# Mutating a minibinder against a PPOX class F420-dependent oxidoreductase

The target is a PPOX class F420-dependent oxidoreductase from the Terrabacteria group, possibly a single domain of it.

Target sequence: MSNTIPETYRDLLDGAVVVTLVTLMPDNQPQATPVWASYDGTHIWVNTAKGRQKYKNMMERPKVTVLAVDPKNPYRYLEIRGEVQEVNEEQGLEHINSLSELYRGEPDYYRRNEAMRGKETRVVFKIKPTNVNASG

Starting minibinder, 78 residues: MSKLEKFFEKFIDVFNEGKLSDEQLEDLLEQARELIKEATENGDYTTAAMVISYTANVLAAQGGEPYFNFDDDDDDFF

Binder helix 3 lies across the target's strands, near target T20, A32, P34, L67 and V69. Helix 1 meets the target loop carrying P74 and Y75. The binder's tail, a loop rich in aspartate and phenylalanine, reaches target W36, R52 and R122.

All structures and binding outcomes here are model predictions, and none has been measured in an assay. Each round mutates the parent, meaning the best design so far.

## Helix 1 and the tail

Round 1. Introducing I12V into the binder increases its predicted affinity. In helix 1, valine packs on target P74 just as isoleucine does, with one carbon fewer. Elsewhere, binder E9 loses its hydrogen bond to target Y75, binder Y54 leaves target V69, and binder F70 loses a backbone hydrogen bond to target V35. These contacts do not explain the gain. I12V joins the parent.

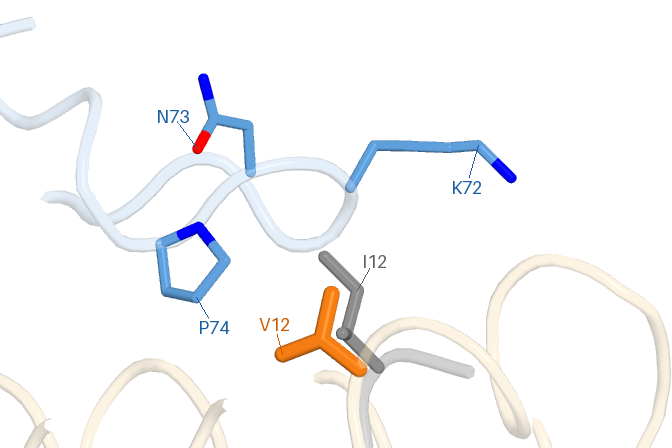
I12V beside target K72, N73 and P74, with the old side chain gray, the new one orange and target residues blue. The close-ups each come from a single predicted structure, whose polar contacts are dashed; a bond that most other predictions lack is treated as absent in the text.

Round 2. The predicted affinity of the F8L, F70Y variant comes out behind the parent's. In helix 1, F8 covers target P74 and Y75, while leucine reaches only P74. In the tail, F70 packs on target V18 and P34, while tyrosine only grazes P34. Helix 3 also loses contacts with target V17 and V69. Either mutation could be responsible, and neither is kept.

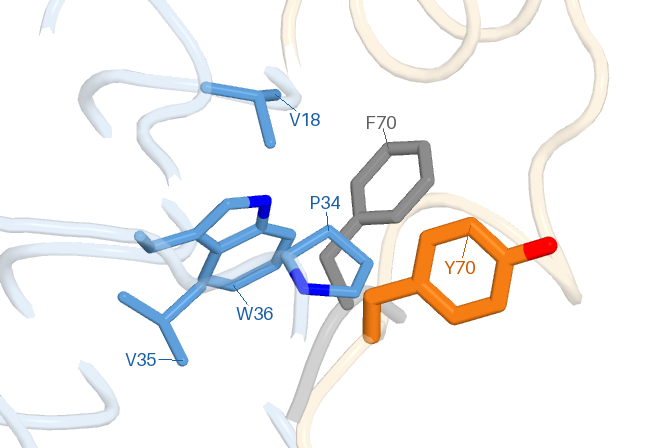
F70Y with target V18, P34, V35 and W36.

Round 3. The F15Y variant should bind less tightly than the parent. F15, in helix 1, only brushes target P71, whereas tyrosine packs on both P71 and K72. The added contact does not account for the decline, though placing a hydroxyl there may cost it some hydration. F15 stays.

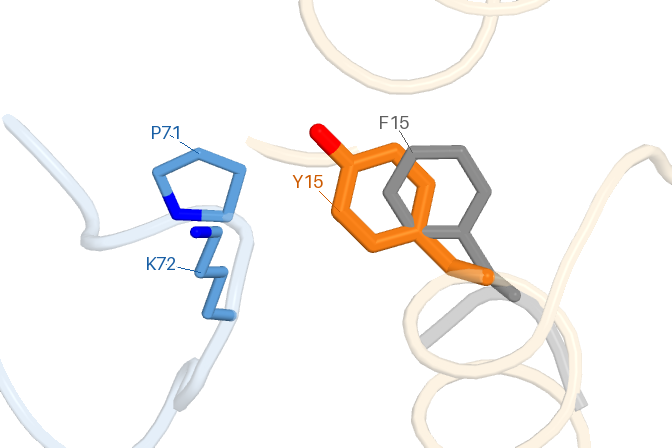
F15Y with target P71 and K72.

Round 4. When D72E is applied, predicted binding stays about the same. In the parent's tail, D72 hardly meets target R52, and the longer glutamate finds no lasting partner. The pose shifts: binder D76 forms a salt bridge with target R52, and binder F78 packs on target V35 and W36. The tail seems able to rearrange at little cost. The parent is unchanged.

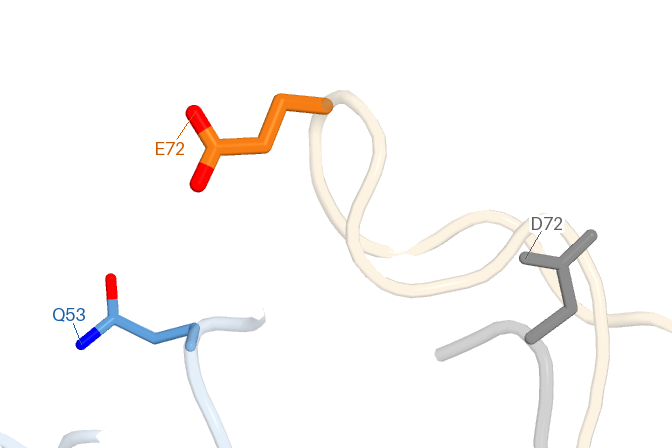
D72E near target Q53, with the old binder laid onto the new pose.

## Helix 3 and its flanking contacts

Round 5. A56G with D74E produces much looser predicted binding than the parent. The methyl of A56, in helix 3, packs on target V18, and glycine nearly loses that contact. Tail position 74 skims target Q53 with either acid. Glycine also tends to destabilize helices, so A56G is the likelier cause, but it is not tested alone. Both are discarded.

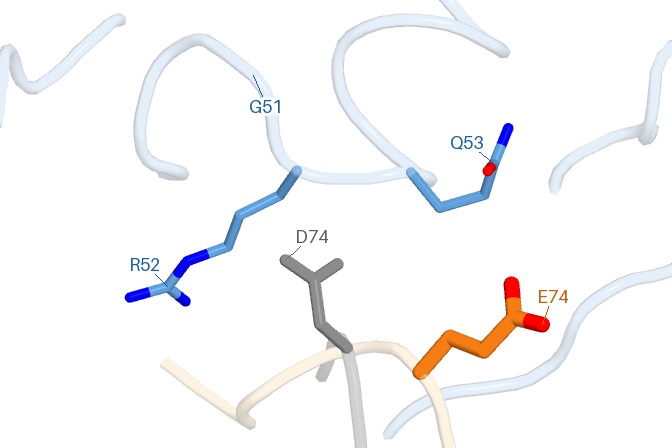
D74E with target G51, R52 and Q53.

Round 6. Introducing V12T and N57D sharply decreases predicted affinity. The variant cannot be placed reliably on the target, so only the old contacts offer clues. Binder V12 packs on target P74, and threonine makes that spot more polar. N57, in helix 3, packs on target V17, V18 and P71 and hydrogen bonds to the V18 backbone. Aspartate lacks the amide donor and may bury a charge. Neither mutation is kept.

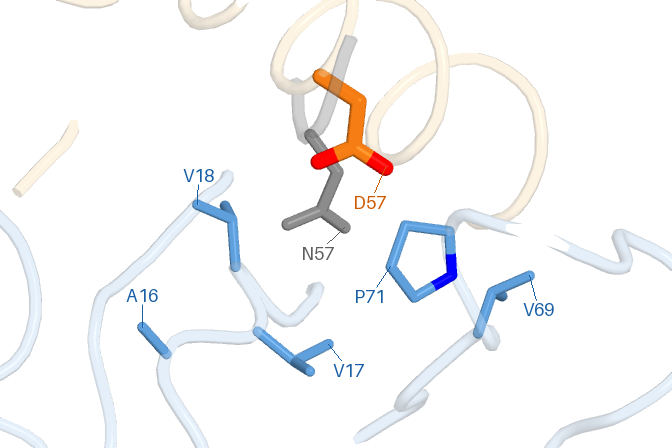
N57D with target A16, V17, V18, V69 and P71.

Round 7. The predicted affinity of the Y45W, S53A variant comes out ahead of the parent's. Both sites are in helix 3. Y45 packs on target P30 and hydrogen bonds to Q29; tryptophan gives up that bond but spans P30 and A32. Alanine at binder position 53 loses serine's hydrogen bonds to the target V18 and V69 backbones and its packing on V19. It keeps the packing on target V69 and the backbone bond to T20. Nonpolar surface may suit these strands better than hydroxyls, though this round cannot divide the credit. Both are carried forward.

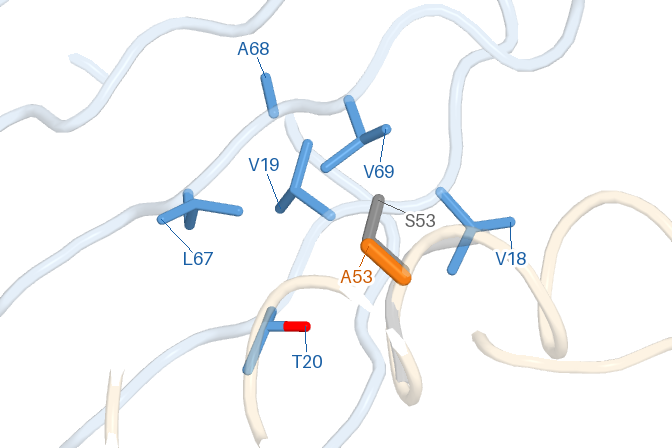
S53A among target V18, V19, T20, L67, A68 and V69.

## The tail and the target's strands

Round 8. The F77E variant should bind far less tightly than the parent. Binder F77 packs on target P34. Glutamate leaves that proline and makes a backbone hydrogen bond to target R52, while binder F15 gains packing on target P71. Neither appears to replace an aromatic ring resting on proline. F77 stays.

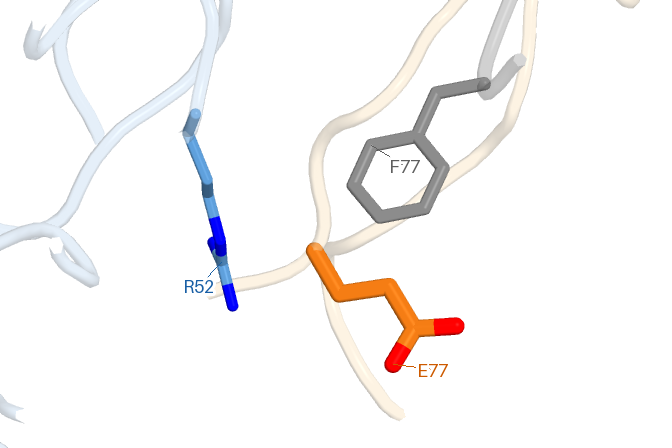
F77E near target R52, with the old binder laid onto the new pose.

Round 9. When A53L and F77Y are applied, predicted binding weakens greatly. No trustworthy pose emerges. Binder A53 sits against target V69 with its backbone bonded to T20, so leucine may be too bulky for that close approach. Tyrosine adds a hydroxyl to the ring that packs on target P34. The effects cannot be separated, and both mutations are dropped.

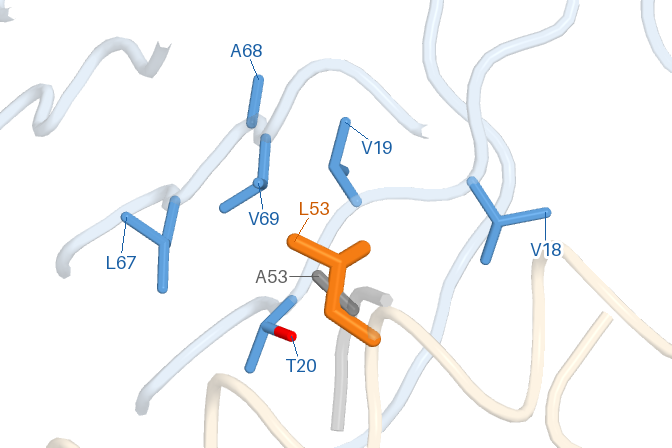
A53L among target V18, V19, T20, L67, A68 and V69.

Round 10. F70Y with D71S produces tighter predicted binding than the parent. Tyrosine gives up F70's packing on target V18, stays on P34 and hydrogen bonds to the A32 backbone. D71 packs on target W36 and Y109 and hydrogen bonds to Y109, whereas serine has no stable target contact. Binder D75 gains a hydrogen bond to the target K54 backbone.

Releasing position 71 may let the tail settle differently. Y70 lacks the bond to target A32 in round 2, so its value may depend on its neighbors. Both mutations enter the parent.

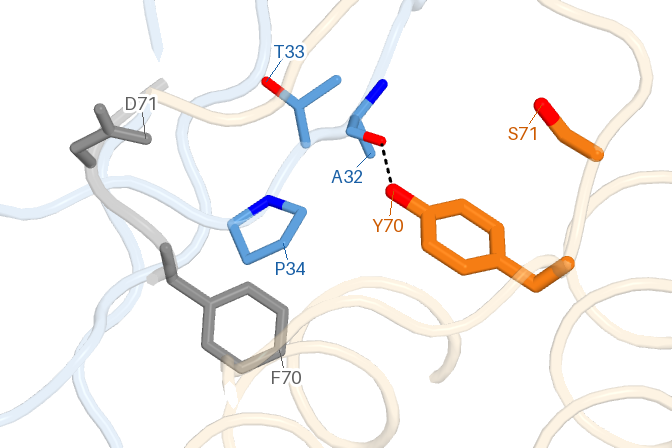
F70Y and D71S with target A32, T33 and P34, the old binder laid onto the new pose.

Round 11. Introducing F78Q decreases predicted affinity. F78, at the binder's C-terminus, packs on target W36 and makes backbone hydrogen bonds to R52 and R122. Glutamine keeps these, adding packing on target V35 and a bond to the W36 backbone. Binder F77 gains contacts too. The extra contacts do not explain the loss, which may reflect a preference for an aromatic ring beside target W36. F78 stays.

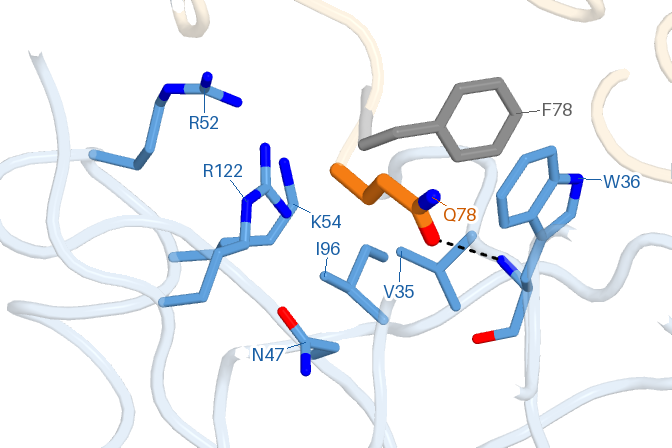
F78Q with target V35, W36, R52, K54 and R122.

Round 12. The predicted affinity of the F15Y, F77E variant comes out behind the parent's. Binder Y15 again packs on target P71 and K72. Binder E77 leaves target P34 and only just reaches R52, and binder D76 loses its packing on target R52 and its backbone bond to K54. Each mutation is also unfavorable alone on an earlier parent. Neither is kept.

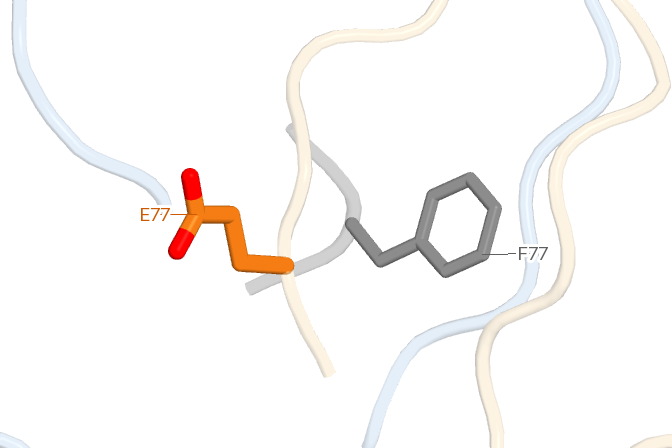
F77E, with the old binder laid onto the new pose and no target residue close enough to draw.

Round 13. The F77E variant should bind far less tightly than the current parent. Glutamate again trades packing on target P34 for a backbone bond to R52, and binder D75 loses its hold on target Q53 and K54. The ring may help position the surrounding tail. The contacts leave unclear why the loss is milder with F15Y present. F77 is retained.

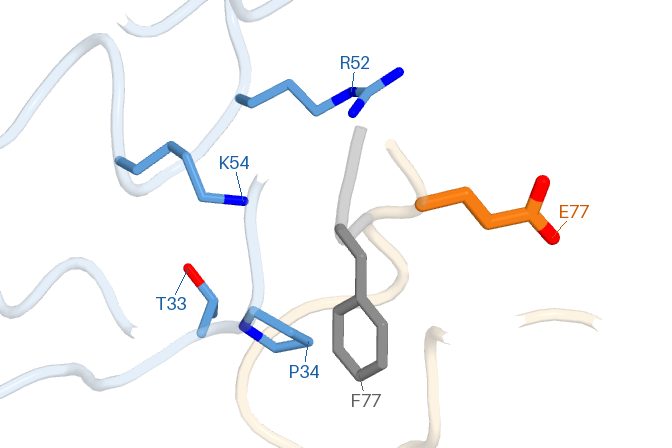
F77E with target T33, P34, R52 and K54.

## Aromatic side chains and the helix faces

Round 14. When F8L is applied alone, predicted binding weakens greatly. Leucine still packs on target P74 and Y75, although binder Y70 comes off target P34. The local contacts hardly explain so large a loss; a flat ring may fit the proline and tyrosine better than a branched chain. This suggests F8L contributes to the decline in round 2. F8 stays.

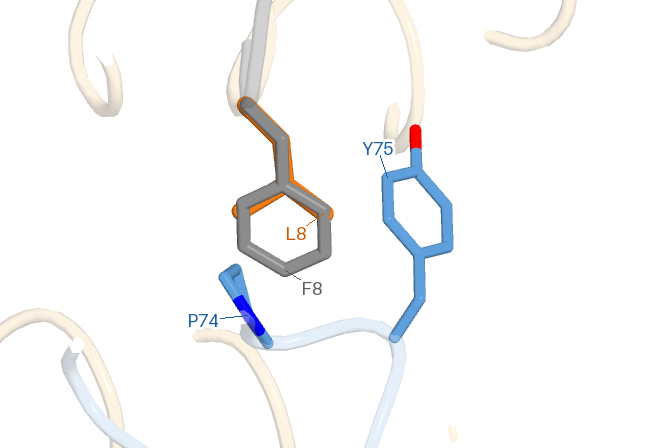
F8L with target P74 and Y75.

Round 15. W45Y with F78I produces looser predicted binding than the parent. Tyrosine at binder position 45 keeps target P30 but loses A32. Isoleucine preserves F78's packing on target W36 and its backbone bonds to R52 and R122, and also reaches Y109. Binder D75 gains packing on target R52. The additions may fall short of offsetting the smaller ring at 45, but neither mutation is isolated here. Both are dropped.

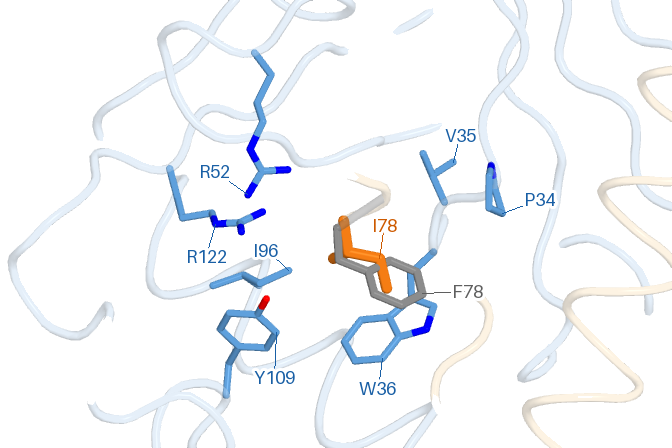
F78I with target P34, W36, R52, Y109 and R122.

Round 16. Introducing E9Y and A49K sharply decreases predicted affinity. The resulting pose is too uncertain to interpret. In the parent, binder E9 only skirts target Y75, while A49, in helix 3, packs on target T20 and L67 and makes a backbone bond to T20. A long, charged lysine in that snug site is the likelier problem, though E9Y may contribute. Neither is kept.

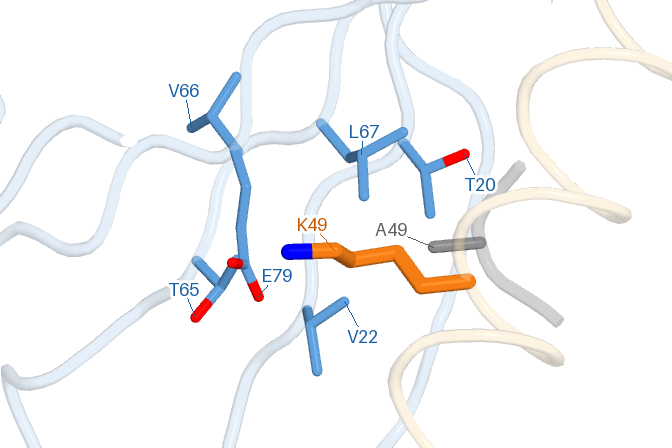
A49K with target T20, V22, L67 and E79, the variant laid onto the earlier design's pose.

Round 17. The predicted affinity of the W45Y variant comes out far behind the parent's. Tyrosine packs only on target P30, where tryptophan also covers A32. This isolated reversal suggests that the larger ring contributes to the gain in round 7. It also leaves open that F78I softens the loss in round 15. W45 stays.

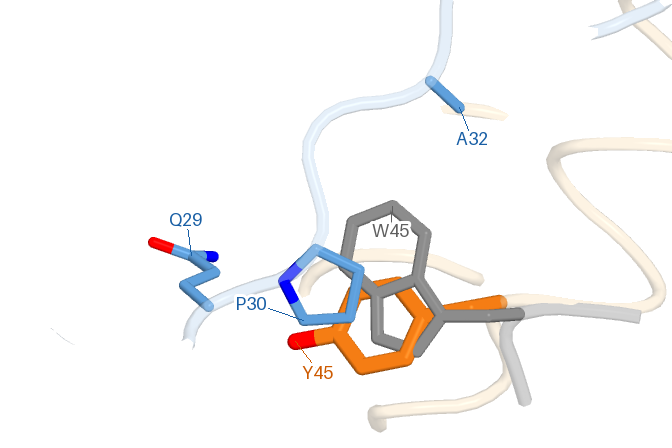
W45Y with target Q29, P30 and A32.

Round 18. The F8M, W45Y variant should bind far less tightly than the parent. Methionine keeps target P74 but loses Y75, and tyrosine again loses target A32. Binder N16 and A49 lose packing on target K72 and L67, respectively, despite new contacts from binder A56, P66 and D75. W45Y alone causes a large loss, so the share due to F8M is unknown. Both are discarded.

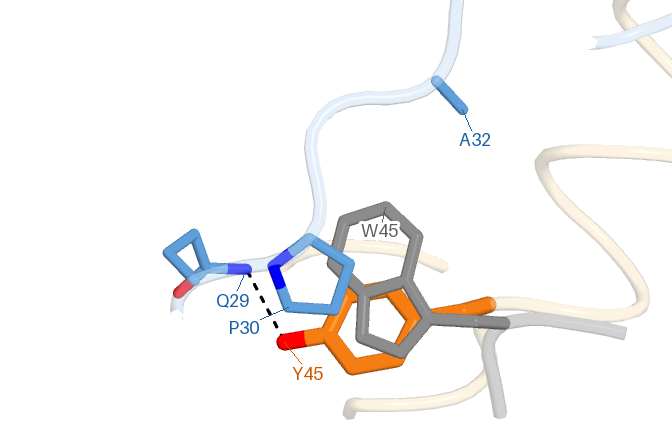
W45Y, from the variant also carrying F8M, with target Q29, P30 and A32.

## The resulting interface

The best design overall comes from round 10 and carries I12V, Y45W, S53A, F70Y and D71S. It is predicted to bind far better than the start, and its interface is modelled with confidence.

Final sequence: MSKLEKFFEKFVDVFNEGKLSDEQLEDLLEQARELIKEATENGDWTTAAMVIAYTANVLAAQGGEPYFNYSDDDDDFF

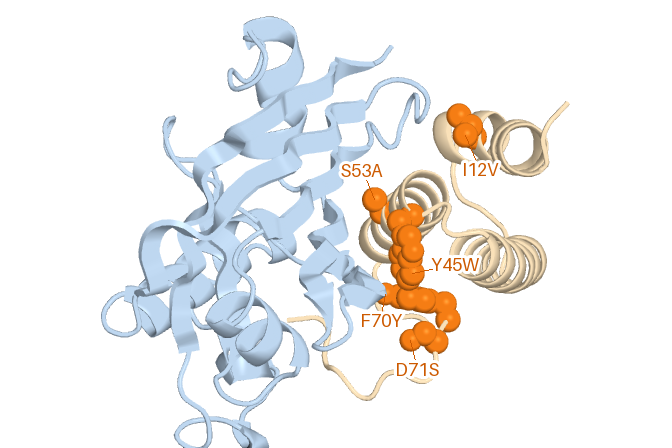
The final complex, with the target pale blue, the binder pale orange and side chains that differ from the start as orange spheres.

## What this target wants

The predictions favor aromatic side chains on the target's prolines: binder F8 on target P74 and Y75, binder W45 across target P30 and A32, and binder F77 on target P34. Single mutations support all three. They also favor phenylalanine over glutamine at binder position 78, beside target W36, and valine over isoleucine at binder position 12, against target P74.

Along helix 3, the predictions favor small side chains at binder A49, A53 and A56, facing target T20, L67, V69 and V18, with a neutral amide at binder N57. That evidence comes from paired mutations and is less certain. Binder M50, I52 and Y54 supply further packing but are untested.

In the tail, the favored pair is Y70, bonded to the target A32 backbone, with S71. Binder E65 forms salt bridges with target R104 and R112, binder D75 with target K54, and binder D76 with target R52, though none of these acids is mutated.

The predictions argue against shrinking binder W45, replacing F8 with leucine, charging position 77 or adding a hydroxyl to F15. More tentatively, they disfavor bulk, charge or glycine on the close-packed face of helix 3. Extra contacts alone are a poor guide, since F15Y and F78Q both add them and both lower predicted affinity.